Mutations in an antibody Fv modelled against a cell-cycle regulation HIT-like protein

Target, the cell-cycle regulation HIT-like protein from Candidatus Kinetoplastibacterium: MNDDCIFCKIIKKDLPAKIVFEDKEFIVFCDKNPIAKLHLLLVTRTHIESLQNISNNDSEWLGRMISIIPKLAIDNGCKDGFRIVSNAGINSGQEVPHLHFHILGGRDLHRKML

Starting Fv, numbered sequentially along each chain: VH: QVQLQQSGPGLVKPSGTLSLTCAVSGASISRKGGWSWVRQSPGRGLEWIGGIFFKGITAYSPSLKSRVTMSVDQPKNQFSLHLTSVTAADTAVYYCARLRIDESYWGQGTLVTVSS VL: DIQLTQSPSSLSVSVGDRVTITCRASQAIGINLAWYQQKPGKAPKLLLYAADELQSGVPSRFSGSGSGTDFTLTISSLQPEDFATYYCQHANEGFFFGGGTKVEIK

The predicted pose of the binder on its target:
Amino acid sequence: MNDDCIFCKIIKKDLPAKIVFEDKEFIVFCDKNPIAKLHLLLVTRTHIESLQNISNNDSEWLGRMISIIPKLAIDNGCKDGFRIVSNAGINSGQEVPHLHFHILGGRDLHRKML
Amino acid sequence: QVQLQQSGPGLVKPSGTLSLTCAVSGASISRKGGWSWVRQSPGRGLEWIGGIFFKGITAYSPSLKSRVTMSVDQPKNQFSLHLTSVTAADTAVYYCARLRIDESYWGQGTLVTVSS
Amino acid sequence: DIQLTQSPSSLSVSVGDRVTITCRASQAIGINLAWYQQKPGKAPKLLLYAADELQSGVPSRFSGSGSGTDFTLTISSLQPEDFATYYCQHANEGFFFGGGTKVEIK
């Protein structure tokens, strides 16, 4: 845990969030400033700064992380498509240095990559 | 250690305002989150009333939010509960608490009776 | 709103008994479930969090299990100091408690 991290504060319940899913490894909550009809943040419970900090030794839990996304999207009304984004490091525009995936969906989701 | 000490009147008239204060030692309210009020009565058990979270974000129980406000006195490191338009149904033991995923600290409890 | 329903509301048991208390959530809450113990005249005390994580200083005879909607608190061999009321609690935009289970010594 990192006491200065906003996502660690949400995990500890020092900040409120609308939690959609959680298990021993991951927590999923709504983004407070959504950019699409569905905008979830899939976050590691352990404080890991970004995908820059991942190695081959992490493949099993990374597989589990990615594997929960389709069900989350479908259960939240996005069976016809969704977008996954992870910003890694300052040049990507990562604002919270805690590994997370944005899960974006809905008919108002813009169709261009960026 | 975090310690919470409650104060405030134990008797409130119907239609009045219930007001309680919680003095905190061992942590800064404004630098930490998870500061709550919880009440307990025989008919409803433990009931979370609301809380003050990191950066002063407040959240209130949906059933009470129209009558509840909470505030922080930063110089005194205290946080307070105000519940308006009280009735006999608001008679309960009131606790202030710090609630987190993996720890809880509680005040001593204050019985507040709503009676004419 | 997510409701927590505890059962039983009370039970009478003897020292040494295995005690099982259940908590059911009206919607799936993952592992977002804590258990509290409260003795008469005292504030609640956190026992377990994240469904099965034992709080520091809590005896190992206490254990939790479950995920999703169905959760269980178990006391493997009841001790005299375990006479209390037990509450489950979830935290999602606040902290919300079940109705409680009173454990009385027979």

All structures and binding changes were computed, and none was measured.

Round 1. The Fv carrying heavy-chain D102L and light-chain I31Y was predicted to bind far more weakly than the starting design, the running best. In CDR-H3, D102 had formed a salt bridge with target K12. In CDR-L1, I31 had rested against target E22, D23 and K24, with a backbone hydrogen bond to E22. The variant could not be placed reliably, so its contacts were unknown. Leucine cannot pair with a lysine's charge, but the bulkier tyrosine may also have contributed.

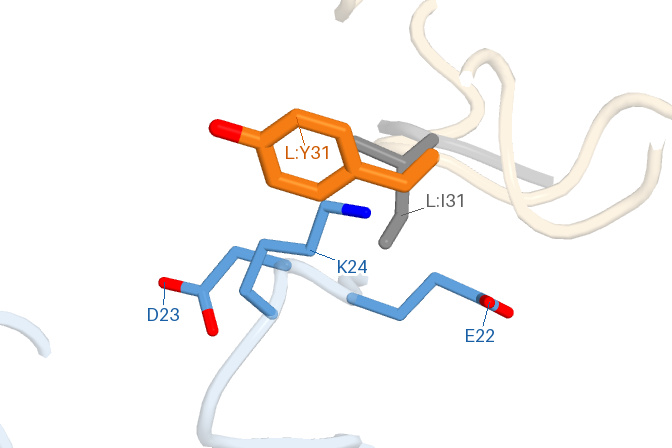
Light-chain I31Y, overlaid on the earlier design's pose near target E22, D23 and K24, with the old side chain gray, the new one orange and target residues blue. Here and below, any dashes link polar atoms that lie close in one sampled model; the text goes by what most predictions agree on, which may be fewer bonds.

Round 2. For heavy-chain F54G and L99V, predicted binding was sharply down. In CDR-H2, F54 had lain against target I6, K9 and L15, whereas glycine kept only the backbone hydrogen bond to target D14. Valine lost L99's faint contact with target K13. The heavy-chain D102 salt bridge and the light-chain F95 contact with target K13 also disappeared. Removing the ring's nonpolar surface was a plausible cause, though it was not isolated.

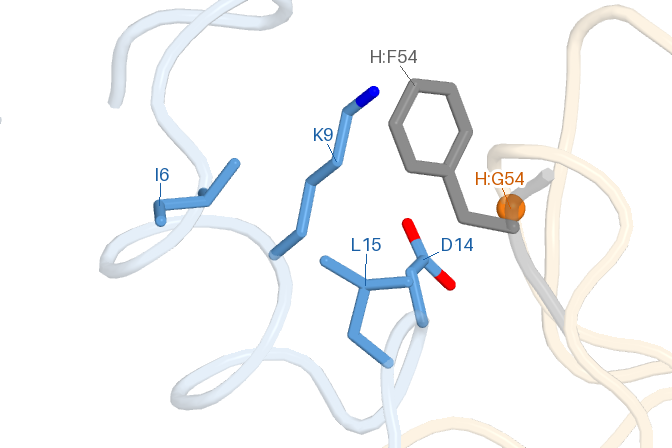
Heavy-chain F54G with target I6, K9, D14 and L15.

Round 3. With heavy-chain R100Y and light-chain D52E included, the Fv was expected to underperform the running best. Tyrosine lay against target K12 and D14 but could not keep the arginine's salt bridge to D14. In CDR-L2, glutamate preserved the bridge to target K24, while neighbouring E53 lost its own. Heavy-chain D102 also lost its bridge to target K12, and a new hydrogen bond from the heavy-chain G33 backbone to target D14 apparently did not compensate.

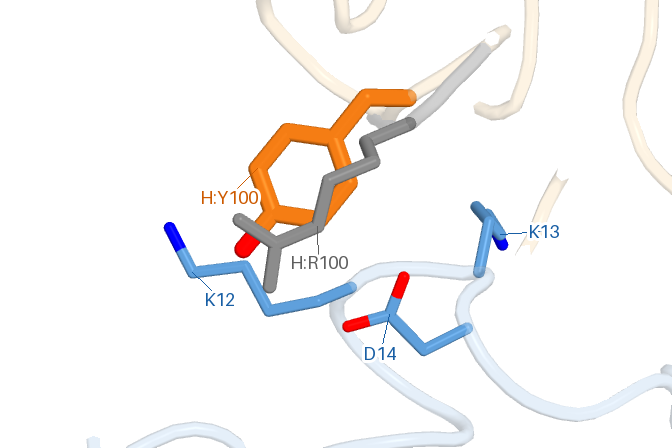
Heavy-chain R100Y with target K12, K13 and D14.

Round 4. Light-chain N32R and D52N made modelled binding deteriorate greatly. Arginine, like the asparagine before it, leaned on target E22 without forming a salt bridge. At position 52, the bridge to target K24 became a neutral hydrogen bond. Light-chain N92 gained a backbone hydrogen bond to target K13, but A91 no longer nestled against that lysine. Both mutations made the Fv more positive, which probably suited this lysine-rich surface poorly.

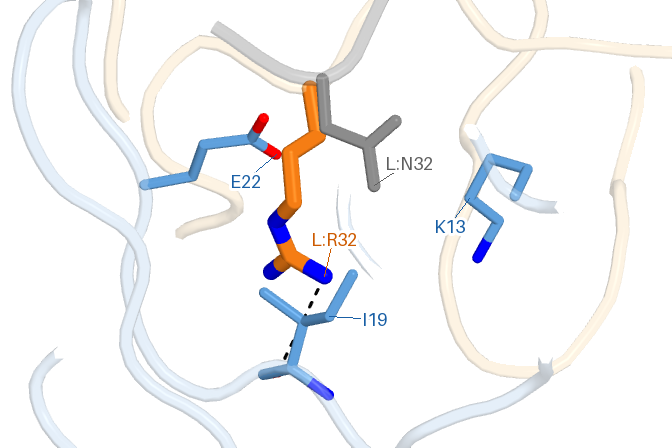
Light-chain N32R with target K13, I19 and E22.

Round 5. The variant with heavy-chain F54L and light-chain G30A had much lower predicted affinity than the running best. F54 had covered target I6, K9 and L15, while G30 had only grazed target E22. No dependable pose emerged. Leucine may have been an inadequate substitute for the broad ring, or the CDR-L1 backbone may have needed glycine's flexibility.

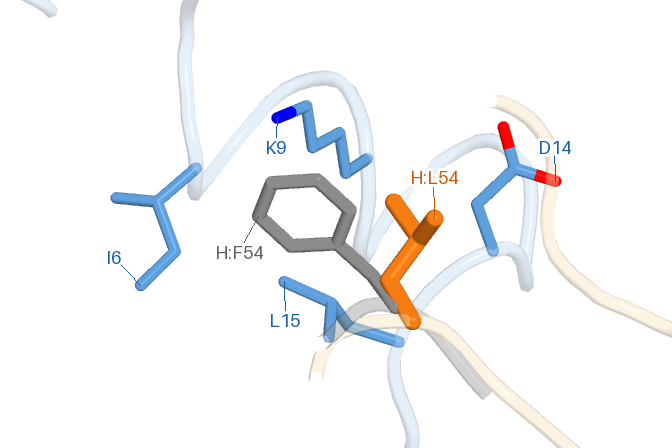
Heavy-chain F54L with target I6, K9, D14 and L15.

Round 6. The Fv bearing heavy-chain I101T and light-chain N92S outperformed the running best in predicted binding. Threonine kept the isoleucine's packing and backbone hydrogen bond with target K12, and added hydrogen bonds to target K13 and the backbone of I11. In CDR-L3, serine gave up packing against target I19 but still bonded to its backbone, and adjacent E93 gained a backbone hydrogen bond with target A17. The added polar contacts may have explained the gain. Both mutations were carried forward.

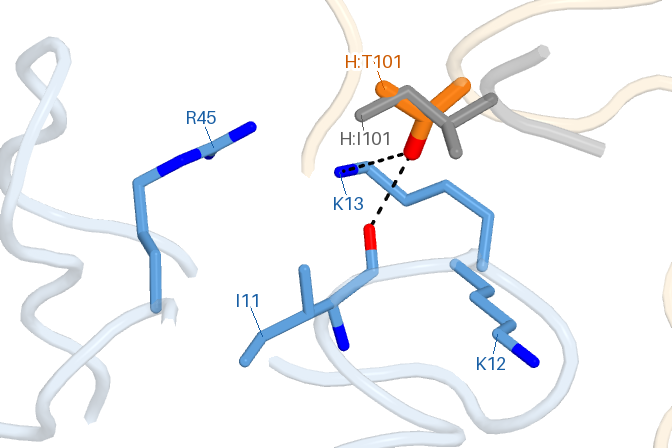
Heavy-chain I101T with target I11, K12, K13 and R45.

Round 7. For heavy-chain F53K and light-chain A91P, computed binding fell steeply. F53 had sat over target D14, L15 and P16, and A91 against target K13. The model found no trustworthy arrangement for the variant. Lysine put a charge on a partly nonpolar patch, and proline restricted the CDR-L3 backbone, so either could have been disruptive.

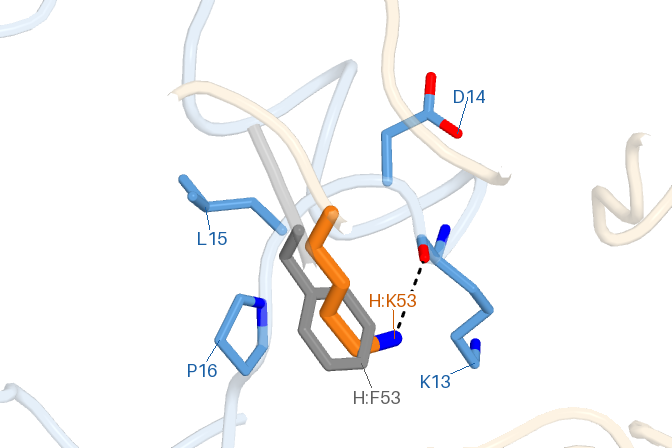
Heavy-chain F53K with target K13, D14, L15 and P16.

Round 8. With heavy-chain F54I and light-chain E53Y, the Fv was expected to bind less well than the running best. Isoleucine retained the contacts with target K9 and L15 and the backbone bond to D14, but tyrosine replaced a salt bridge to target K24 with packing alone. Heavy-chain T101 lost its hold on target I11 and K12, and heavy-chain K55 came near the like-charged target K9. These changes seemingly outweighed a new hydrogen bond from the heavy-chain G33 backbone to target D14.

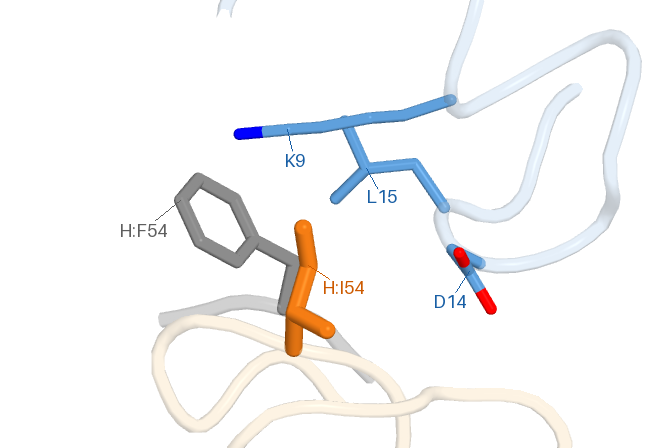
Heavy-chain F54I with target K9, D14 and L15.

Round 9. Heavy-chain R100F and light-chain E93S brought a large deterioration in predicted binding. R100 had bridged to target D14, though it also lay close to the positive target K12. E93 had run along target A17 and K18. The variant's pose was too uncertain to interpret. As in round 3, an aromatic ring at heavy-chain position 100 accompanied a loss, but again it did not come alone.

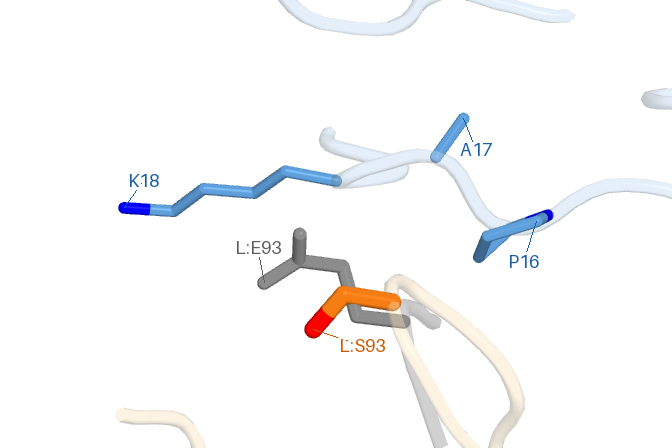
Light-chain E93S with target P16, A17 and K18.

Round 10. The variant with light-chain G30Y and S92N had a predicted affinity similar to that of the running best. Where glycine had made only glancing contact, tyrosine spread over target V20, F21 and E22 and bonded to the V20 backbone. The restored asparagine regained packing against target I19, and heavy-chain K32 formed a salt bridge with target D3. However, light-chain I31 and E93 lost their backbone hydrogen bonds, and heavy-chain T101 its bond to target K13. Gains and losses appeared to cancel, and neither mutation was kept.

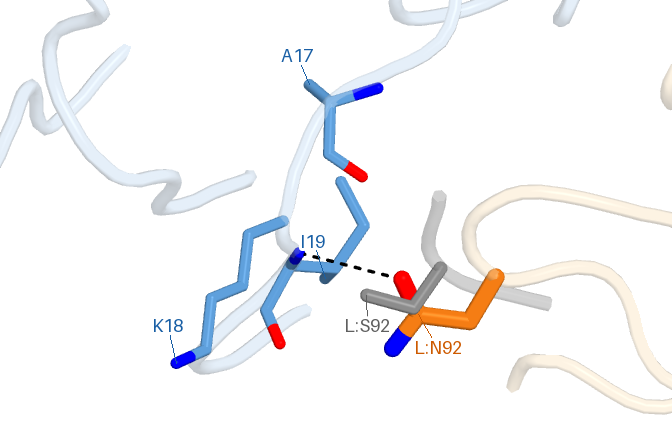
Light-chain S92N with target A17, K18 and I19.

Round 11. The Fv carrying light-chain N32I and F95D fell far short of the running best in modelled binding. N32 had touched target E22, and F95 had lain against target K13. No reliable complex was obtained. Aspartate could in principle pair with that lysine, but it could not replace a ring against the lysine's hydrocarbon stem. Isoleucine also removed a polar group beside the glutamate, leaving the cause unresolved.

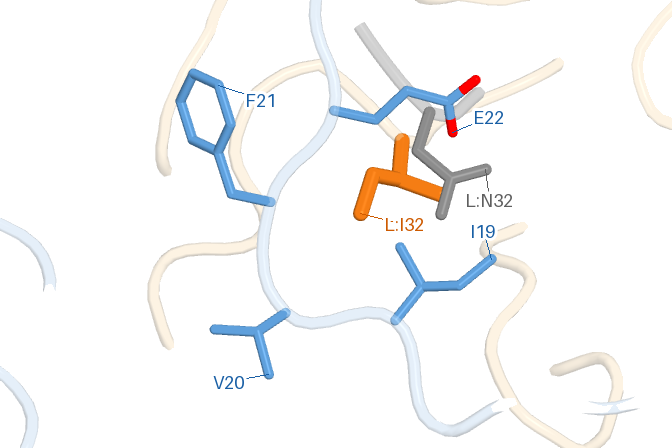
Light-chain N32I with target I19, V20, F21 and E22.

Round 12. For heavy-chain A59F and T101L, predicted binding was up. A59 had made no persistent contact, whereas phenylalanine reached target P16, whose ring suits an aromatic partner. Leucine gave up the threonine's hydrogen bonds to target I11 and K13, kept the backbone bond with K12, and lay against both K12 and K13. Heavy-chain F54 regained contact with target I6, while light-chain E93 lost its backbone bond to target A17. Added nonpolar contact probably outweighed the lost hydrogen bonds. Both mutations joined the running best.

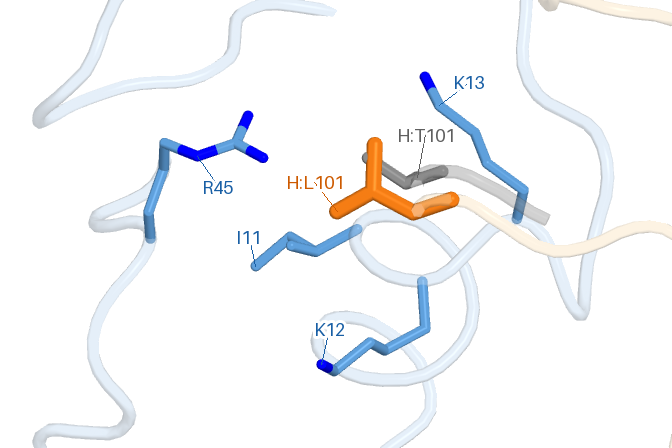
Heavy-chain T101L with target I11, K12, K13 and R45.

Round 13. With heavy-chain F53A and light-chain E93M included, the Fv was expected to trail the running best. Alanine touched only target L15, abandoning D14 and P16, and neighbouring F54 lost target I6. Methionine made the same contacts as glutamate with target P16, A17 and K18. The contacts pointed toward the missing ring, although removing a negative charge near target K18 may also have mattered.

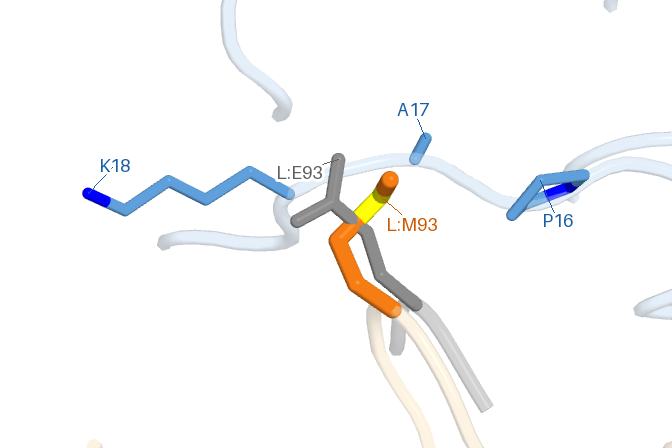
Light-chain E93M with target P16, A17 and K18.

Round 14. Heavy-chain R98N and light-chain N32R weakened computed binding severely. The shorter asparagine lost R98's salt bridge to target D14 and made no lasting contact. This time the light-chain arginine did bridge to target E22, but it also approached the positive target K13 and R45. Heavy-chain G33 gained a backbone bond to target D14, and F54 lost target I6. Both rounds containing N32R ended in large losses, suggesting that arginine fitted poorly here even with an acidic partner.

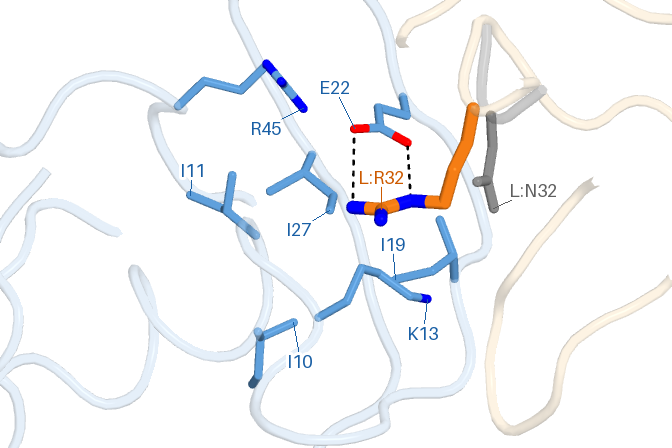
Light-chain N32R with target K13, I19, E22 and R45.

Round 15. The variant with heavy-chain G33H and R100G had higher predicted affinity than the running best. Histidine, like the glycine it replaced in CDR-H1, only brushed target D14. Glycine at position 100 skimmed target K12, K13 and D14, and the salt bridges from both R100 and heavy-chain R98 to D14 were lost. Instead, heavy-chain K32 settled against target D3 and bridged to D3 and D4. The mutated residues' own contacts did not explain the gain, which may have reflected loop rearrangement. Both mutations were carried forward.

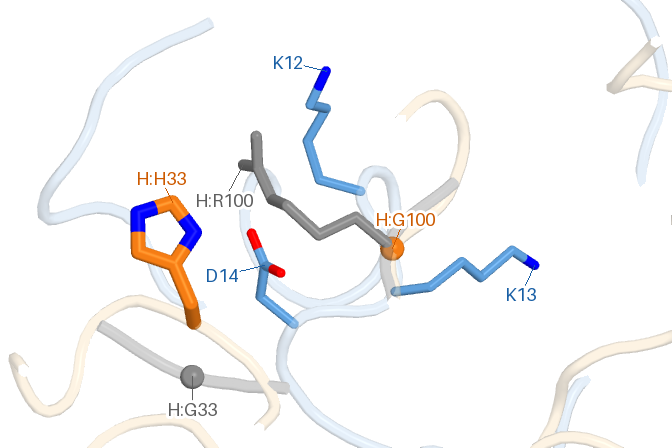
Heavy-chain R100G and G33H with target K12, K13 and D14.

Round 16. The Fv bearing heavy-chain G34Y and light-chain S92D was predicted to underperform the running best by a wide margin. Tyrosine reached target P16, where glycine had merely grazed target D14. Aspartate formed a salt bridge with target K18 but surrendered the serine's hydrogen bonds to the backbone of target A17 and I19, although light-chain E93 regained one with A17. Heavy-chain K32 lost target D3 and D4, perhaps because the bulky tyrosine displaced CDR-H1.

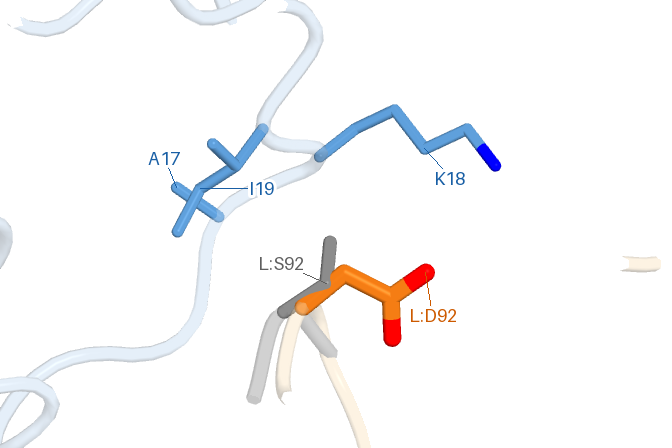
Light-chain S92D with target A17, K18 and I19.

The best design overall came from round 15. It carried heavy-chain G33H, A59F, R100G and I101L with light-chain N92S, had a confidently modelled interface, and was predicted to bind far better than the starting Fv.

Final sequence: VH: QVQLQQSGPGLVKPSGTLSLTCAVSGASISRKHGWSWVRQSPGRGLEWIGGIFFKGITFYSPSLKSRVTMSVDQPKNQFSLHLTSVTAADTAVYYCARLGLDESYWGQGTLVTVSS VL: DIQLTQSPSSLSVSVGDRVTITCRASQAIGINLAWYQQKPGKAPKLLLYAADELQSGVPSRFSGSGSGTDFTLTISSLQPEDFATYYCQHASEGFFFGGGTKVEIK

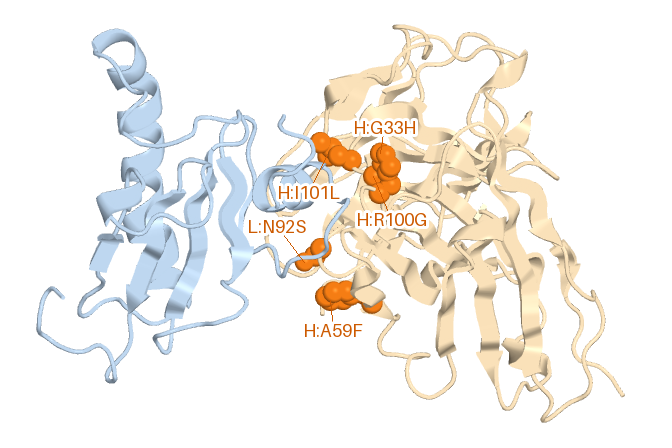
The whole final complex, with the target pale blue, the binder pale orange and side chains that differ from the start as orange spheres.

Because mutations came in pairs, preferences at single positions remained inferences. The predictions favored aromatic cover for the target's nonpolar patch, with heavy-chain F54 on target I6, K9 and L15, and heavy-chain F53 and F59 on target P16. Target lysines suited nonpolar groups along their stems, namely heavy-chain L101 on K12 and K13, and light-chain A91 and F95 on K13. They also suited acids at their tips, with heavy-chain D102 at K12 and light-chain D52 and E53 at K24.

Around this core, the favored design set heavy-chain K32 against target D3 and D4, and light-chain I31, N32 and E93 along target E22 to K24 and A17 to K18. A small, neutral hydrogen-bonding residue at light-chain position 92 suited the backbone of target A17 and I19. Salt bridges to target D14 were dispensable in that design, which had glycine at heavy-chain position 100.

The predictions disfavored variants that replaced the rings at heavy-chain positions 53 and 54, removed the lysine-pairing acids, or placed an aromatic residue at heavy-chain position 100 or arginine at light-chain position 32. They also weighed against a new salt bridge that came with nearby like charges or lost backbone hydrogen bonds.